# Editing a nanobody against immunity protein Imm1

The starting design is a 114-residue nanobody that sets all three binding loops, CDR1 to CDR3, against the strands, loops and helices of immunity protein Imm1 from Bacteroidota.

Target sequence: MIGAQFLIEDFKSDSNINDYKPYFLDYEANINEYSNSGYFEYKNEEGGDITLFFVAVNGKFSLRYDDNIPNSSSEPSYYSIGNPDSINQIIDAGDENMIPLGSLLDADTAWLVINEFFEHPKQKSTSIKWVNAEQLDWDGVE

Starting nanobody: QVQLVESGGGLVQAEGSLRLSCLVSGDKFSFYTMGWYRQAPGKQREFVARIFWNGYTTYADSVRGRFTISKDNSKKTLYLQMGSLQPEDTAVYYCRLSSGRSYWGQGTQVTVSS

The two are predicted to dock like this:
Amino acid sequence: MIGAQFLIEDFKSDSNINDYKPYFLDYEANINEYSNSGYFEYKNEEGGDITLFFVAVNGKFSLRYDDNIPNSSSEPSYYSIGNPDSINQIIDAGDENMIPLGSLLDADTAWLVINEFFEHPKQKSTSIKWVNAEQLDWDGVE
Amino acid sequence: QVQLVESGGGLVQAEGSLRLSCLVSGDKFSFYTMGWYRQAPGKQREFVARIFWNGYTTYADSVRGRFTISKDNSKKTLYLQMGSLQPEDTAVYYCRLSSGRSYWGQGTQVTVSS
Repeated sequence: MIGAQFLIEDFKSDSNINDYKPYFLDYEANINEYSNSGYFEYKNEEGGDITLFFVAVNGKFSLRYDDNIPNSSSEPSYYSIGNPDSINQIIDAGDENMIPLGSLLDADTAWLVINEFFEHPKQKSTSIKWVNAEQLDWDGVE
Repeated sequence: QVQLVESGGGLVQAEGSLRLSCLVSGDKFSFYTMGWYRQAPGKQREFVARIFWNGYTTYADSVRGRFTISKDNSKKTLYLQMGSLQPEDTAVYYCRLSSGRSYWGQGTQVTVSS
């Protein structure tokens, strides 16, 4: 069961992935003037959660995978890598929602990762490369 | 929805210190970028300090070395420790939370007398 905080909508604890498909795959027809971000959440039965955050920029999407399951051996946060050359270039995606420019994925790729999250939330997608969020250069952000 | 309530402002002498607090209601506190802004009379609101979801911080040049932003995830509270205060630091201070849209507090007045 995947929860969703989608744009300006109230949180839904049992979300339907098909409700979100038009935003990702037909972005220009579904632009929201008040929000460009949200998250999908898996609550682990034994405690903790895993969250997939998204931020939209001009029809591309930055994804962050946060694993907060207690005693996990992995680092807690990873950003998608769309373009490794700009992964350390932190930008303002609106309202100081700061993301790595290189984390932006094409719509089809982002949607594939989101589908995988709904099917297998405990496994970070192997369809893309990820970077440990703490290894990025946040110090130069203004 | 998210609500932000600032406290800790007041009147202080130059070279003095104040600590501002911002209590945040809502989910996912530890995952948002948050910051402090200020607005002096007749001026535009300006950035003071920011703390990212992962704990990294940035500061305006005018406050670097004097102010410290921090947060306490268990108390859902953002802090601004202000030291070596000067009259030009006089302003209304606002906390901000960014989650794809901005949420702002009502502001707290800081007045630094010479």

In CDR1, K28 pairs with the target's E41 and D49, while F31 rests on target F53. In CDR2, F52, W53 and Y56 cover a patch including the target's M98, A133 and W138. Binder Y37, R50 and R96 converge on target E96, and the CDR3 backbone bonds to target S37. Numbering is sequential along each chain.

Every structure and binding effect here is computed by a model that predicts and scores the interface, with nothing measured. Each candidate is built on and compared with the incumbent, the best design so far.

## S to A at position 99 and G to N at position 100

What happens when CDR3 loses a hydroxyl and gains an amide? The candidate is superior by the score and becomes the incumbent. A99 keeps the backbone hydrogen bond to target S37. N100 shifts its own from target S37 to S35, touches target Q5 and bonds to the backbone of target L7. That added reach may help, but neither edit is tested alone.

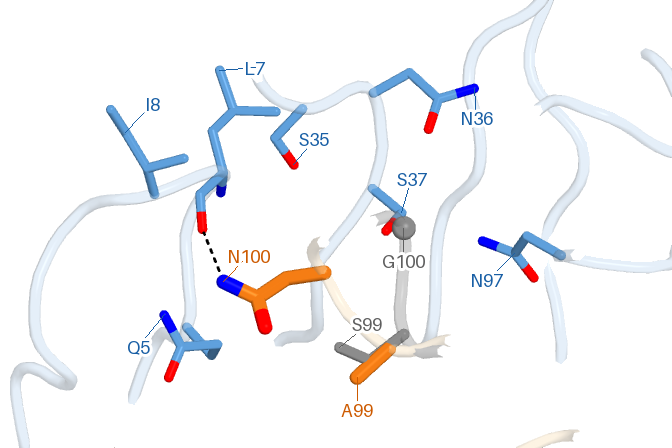
S to A at position 99 and G to N at position 100 near target Q5, L7, S35 and S37, with old side chains gray, new ones orange and target residues blue. Throughout, dashed lines are the polar contacts of just the one model drawn; the text goes by what most predictions agree on, which may be fewer bonds.

## N to S at position 100

Can a shorter polar residue serve here in CDR3? Serine is inferior by the score, so N100 stays. The hydrogen bonds to target L7 and S35 survive, but packing moves from target Q5 to L7, and binder W53 leaves target W138. The lost packing may explain the drop.

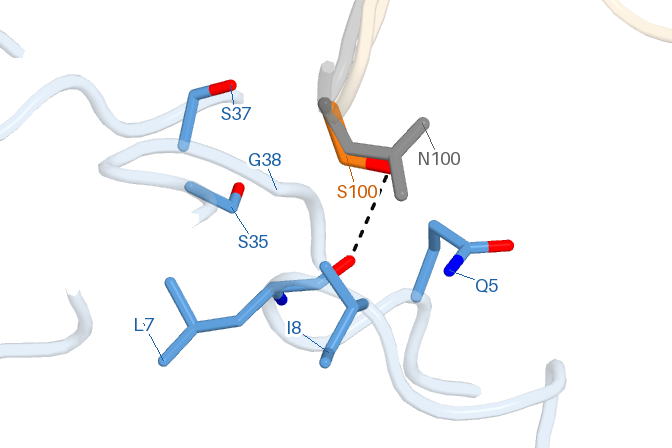
N to S at position 100, with target Q5, L7 and S35.

## R to K at position 50

Are two positive residues interchangeable in CDR2? By the score lysine is inferior, and the incumbent stands. It retains the salt bridge to target E96 and adds a bond to the backbone of target E142, so the contacts offer no clear explanation. Arginine's broad, flat charged group may simply fit better.

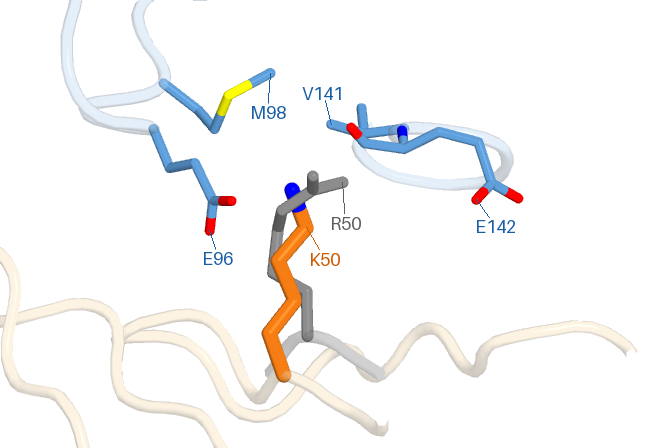
R to K at position 50, with target E96 and E142.

## W to Y at position 53

How does a smaller aromatic fare at this CDR2 site? It is far inferior by the score and is dropped. Tryptophan spans the target's R64, A133, E134 and W138. The tyrosine candidate cannot be placed reliably, so the need for a broad double ring remains an inference.

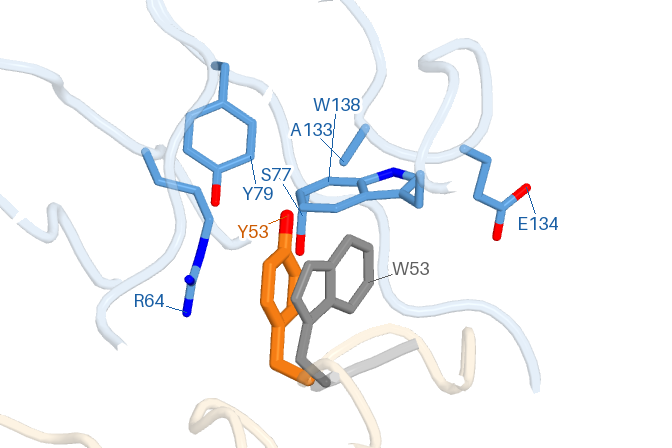
W to Y at position 53, with target R64, A133, E134 and W138.

## Y to H at position 56

What does histidine do in place of this CDR2 tyrosine? It proves superior by the score and is carried forward. Tyrosine lies against target W138 and D139; histidine keeps the W138 contact and hydrogen-bonds to D139. A compact ring that can donate a hydrogen bond plausibly suits a spot between an aromatic and an acid.

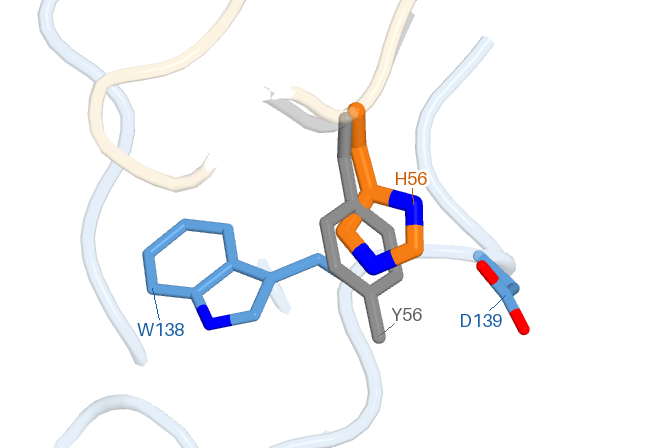
Y to H at position 56, with target W138 and D139.

## H to Y at position 56 and N to G at position 100

What if both positions return to their starting residues? The result is far inferior by the score, and neither edit is kept. Y56 still engages target W138 and D139, but G100 gives up target Q5 and L7. Binder W53 and A99 lose contacts too. The previous candidate suggests that tyrosine bears some of the cost; glycine's share is not isolated.

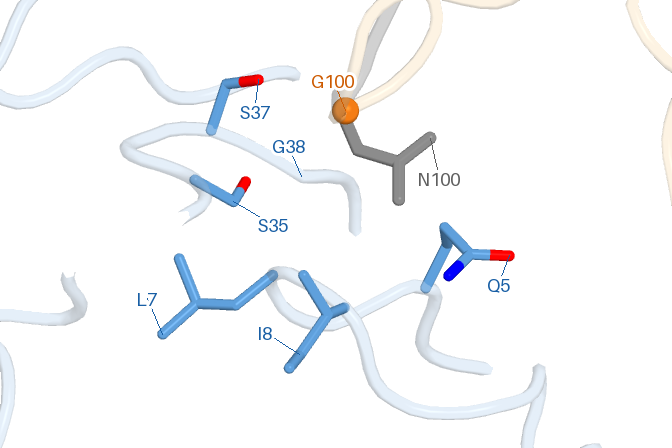
N to G at position 100, with target Q5, L7 and S35.

## F to L at position 31

Does this CDR1 position need a ring? Leucine is superior by the score and joins the incumbent. It touches target F53 and D66 as phenylalanine does, and its backbone gains a hydrogen bond to target R64. Binder W53 also gains a bond to target S77. In this setting, the smaller hydrophobe may let the loops settle more comfortably.

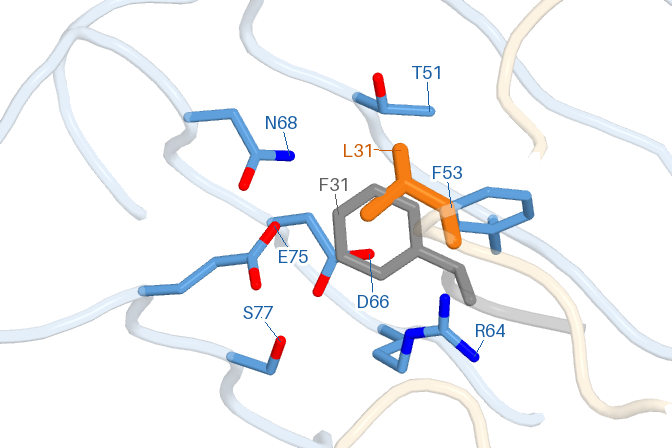
F to L at position 31, with target F53, R64 and D66.

## K to R at position 28, W to Y at position 53, Y to Q at position 59 and S to T at position 102

How do these edits across all three loops combine? Together they are inferior by the score, leaving the incumbent unchanged. R28 keeps both salt bridges but loses lysine's packing and approaches the target's positive K43. Y53 holds target R64, S77 and W138 while losing Y79 and A133. Q59 gives up a marginal contact with target E142, and T102 only grazes target D95. Lost packing and charge repulsion are plausible causes, though no single edit can be blamed.

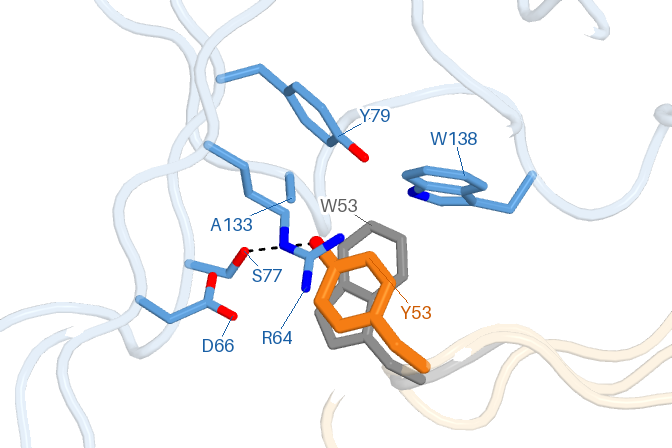
W to Y at position 53, with target R64, S77, Y79, A133 and W138.

## F to L at position 52

Can leucine stand in for this CDR2 ring? Here it is inferior by the score, and F52 remains. Leucine reaches target M98 and W138 but misses V141, while binder W53 and H56 lose hydrogen bonds. New contacts from binder R50 and H56 apparently do not compensate in this background.

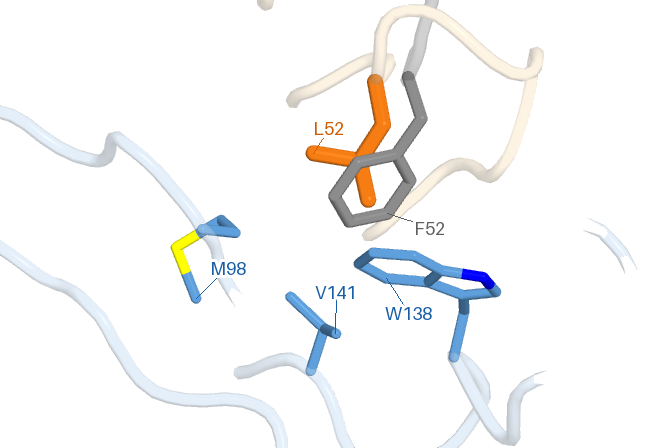
F to L at position 52, with target M98, W138 and V141.

## K to R at position 28, F to Y at position 52, A to N at position 99 and N to G at position 100

What comes of enlarging three side chains and removing another? This candidate is far inferior by the score and is set aside. R28 loses the salt bridge to target D49 and again sits near target K43, while Y52 misses target V141. Binder positions 99 and 100 lose their hydrogen bonds and only brush the surface. The cost is probably spread over several loops.

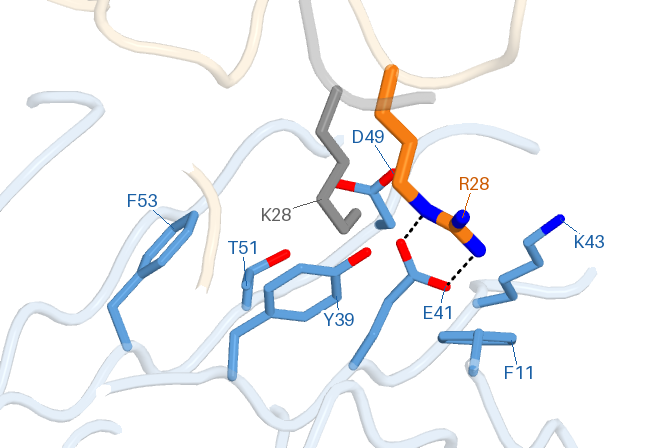
K to R at position 28, with target Y39, E41, K43 and D49.

## T to E at position 58, A to G at position 99, N to W at position 100 and S to T at position 102

What follows from an acid in CDR2 and a remodelled CDR3? By the score the combination is far inferior, so the incumbent holds. W100 spreads over target Q5, S37, G38, Y39 and F53, and T102 bonds to target D95. However, G99 loses the bond to target S37, and E58 surrenders threonine's hold on target D139 and V141. An acid near D139 may be unwelcome, although the edits cannot be separated.

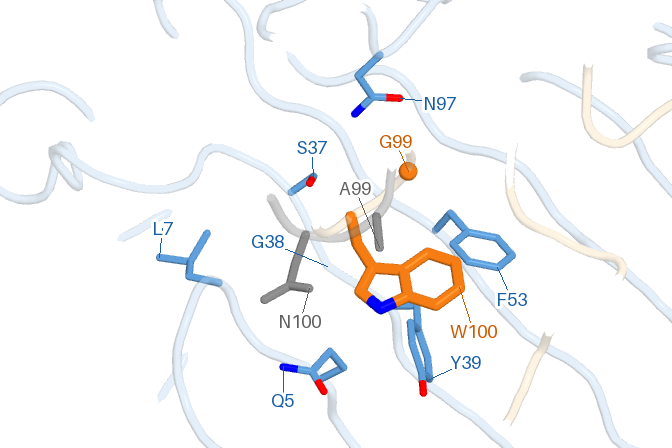
N to W at position 100 and A to G at position 99, with target Q5, S37, Y39 and N97.

## F to L at position 52 and S to N at position 102

How does the CDR2 leucine fare alongside a new CDR3 amide? The pair is inferior by the score and is not kept. N102 bonds to the side chain of target D95, where serine bonds to its backbone. L52 again misses target V141, and binder W53 loses contacts with target S77, Y79 and W138, which suggests a less settled CDR2.

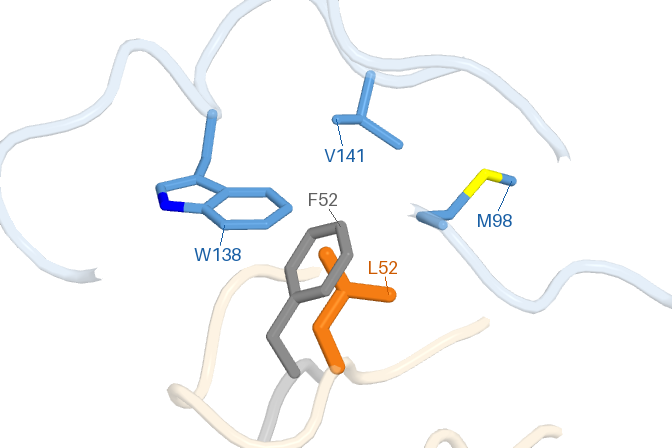
F to L at position 52, with target M98, W138 and V141.

## S to N at position 102

What does that asparagine do alone? It too is inferior by the score, so S102 stays. N102 touches target D95 without a hydrogen bond. Binder R96 loses its salt bridge to the same acid, and binder S98 its bond to the acid's backbone. Here the edit seems to disturb a shared network.

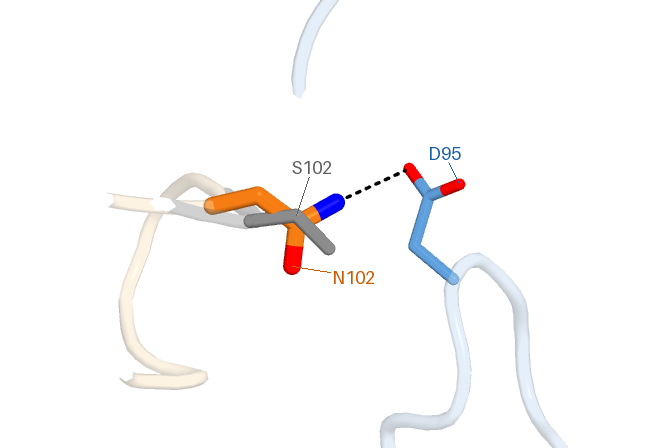
S to N at position 102, with target D95.

## L to F at position 31, F to L at position 52, N to G at position 100 and S to N at position 102

What happens when these previously seen residues come together? The candidate is superior by the score, and all four edits enter the incumbent. F31 lies against target F53 and R64. L52 now touches target M98 and V141, leaving W138. G100 gives up target Q5 and L7 but bonds through its backbone to both S35 and S37, and N102 bonds to target D95. Binder T33 and R50 add contacts with target E96.

Each of these residues has been on the losing side of an earlier comparison. Their effects therefore seem to depend on one another, perhaps through a shift in how the loops sit, and none earns the credit alone.

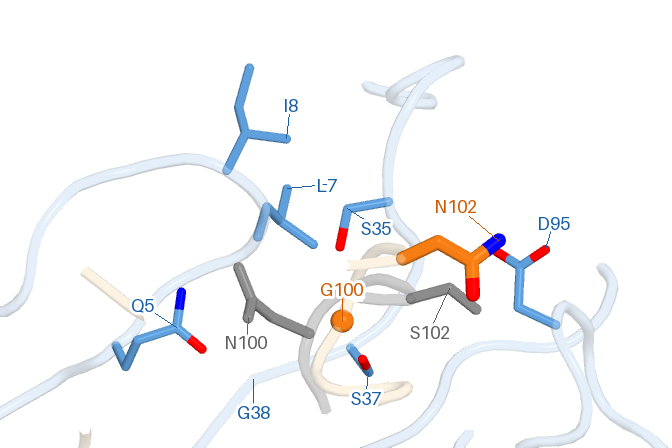
N to G at position 100 and S to N at position 102, with target S35, S37 and D95.

## S to Y at position 98

Is an aromatic suited to this CDR3 position? Tyrosine comes out inferior by the score and is dropped. It bonds to target N36 and leans on target D95 and N97, but forfeits serine's bond to the D95 backbone. Binder R96, G100 and N102 also lose contacts, suggesting that the bulk displaces the loop.

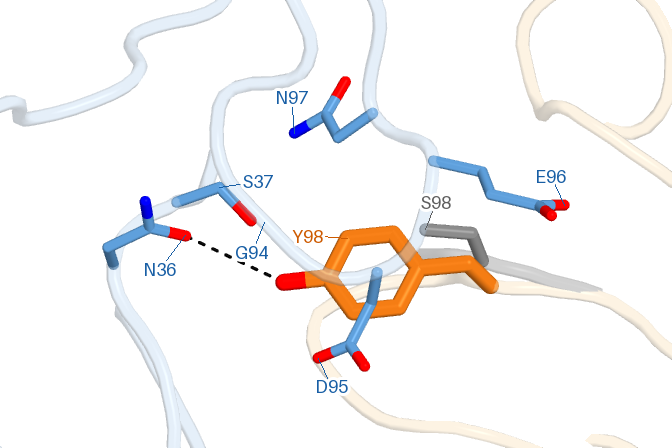
S to Y at position 98, with target N36, D95 and N97.

## R to N at position 50

What if this CDR2 residue becomes short and neutral? The candidate is far inferior by the score, and R50 stays. Arginine forms a salt bridge with target E96 and lies against target M98. The asparagine candidate has no trustworthy modelled placement, but taken with the lysine result, it suggests that both charge and shape matter.

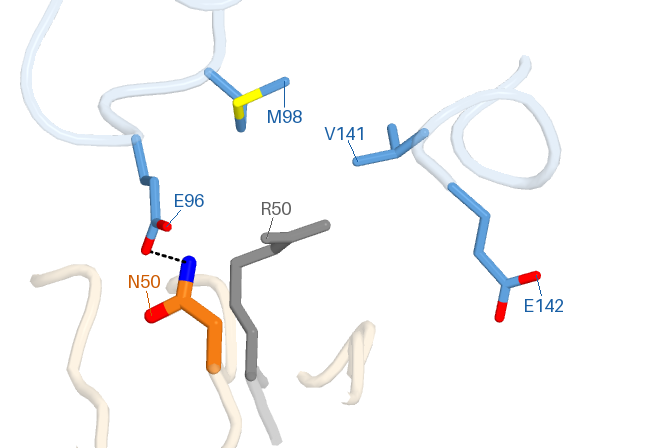
R to N at position 50, with target E96 and M98.

## A to P at position 99

How does CDR3 respond to a more rigid residue? Proline is far inferior by the score, so alanine remains. Alanine only skims target S37, whereas proline presses on target D95 and N97. Binder R96 loses its bond to the D95 backbone, and contacts shift in both other loops. Proline restricts the backbone and lacks an amide hydrogen, so it may force a less suitable loop shape.

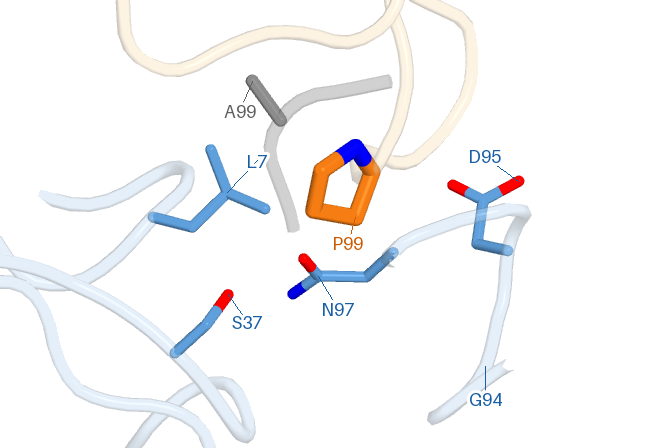
A to P at position 99 near target S37, D95 and N97, with the old binder laid onto the new pose.

## The resulting design and what the target asks of it

The best design overall is the last incumbent, which is far superior to the start by the score and has a confidently predicted interface. Its net edits are F to L at position 52, Y to H at position 56, S to A at position 99 and S to N at position 102.

Final nanobody: QVQLVESGGGLVQAEGSLRLSCLVSGDKFSFYTMGWYRQAPGKQREFVARILWNGHTTYADSVRGRFTISKDNSKKTLYLQMGSLQPEDTAVYYCRLSAGRNYWGQGTQVTVSS

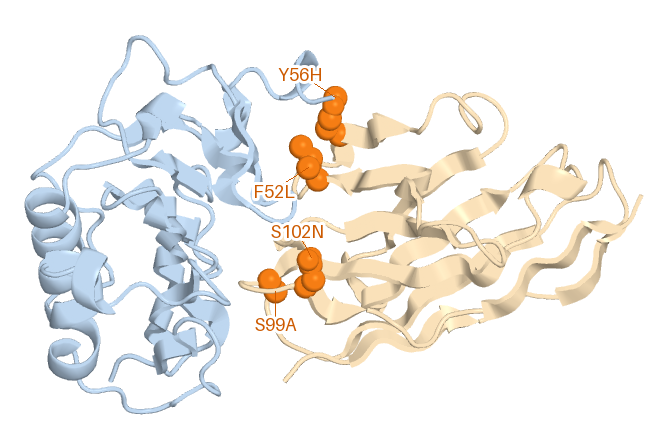
The whole final complex, with the target pale blue, the binder pale orange and side chains that differ from the start as orange spheres.

The predictions favor positive side chains at the target's acidic patches: lysine at binder position 28 for target E41 and D49, and arginines at 50 and 96 for target E96, supported by binder T33 and Y37. Around target W138, they favor a broad tryptophan at 53 and a compact, polar histidine at 56. Positions 31 and 52 call for hydrophobes against target F53 and M98 respectively, with the choice of leucine or phenylalanine depending on the other residues.

In CDR3, the predictions favor small residues at 98 and 99, glycine or asparagine at 100 according to context, and a hydrogen bond from 102 to target D95. They disfavor replacing binder R50 or W53, tyrosine at 98 and proline at 99. Arginine at 28, glutamate at 58 and tryptophan at 100 also look best avoided, though that evidence comes only from combined edits.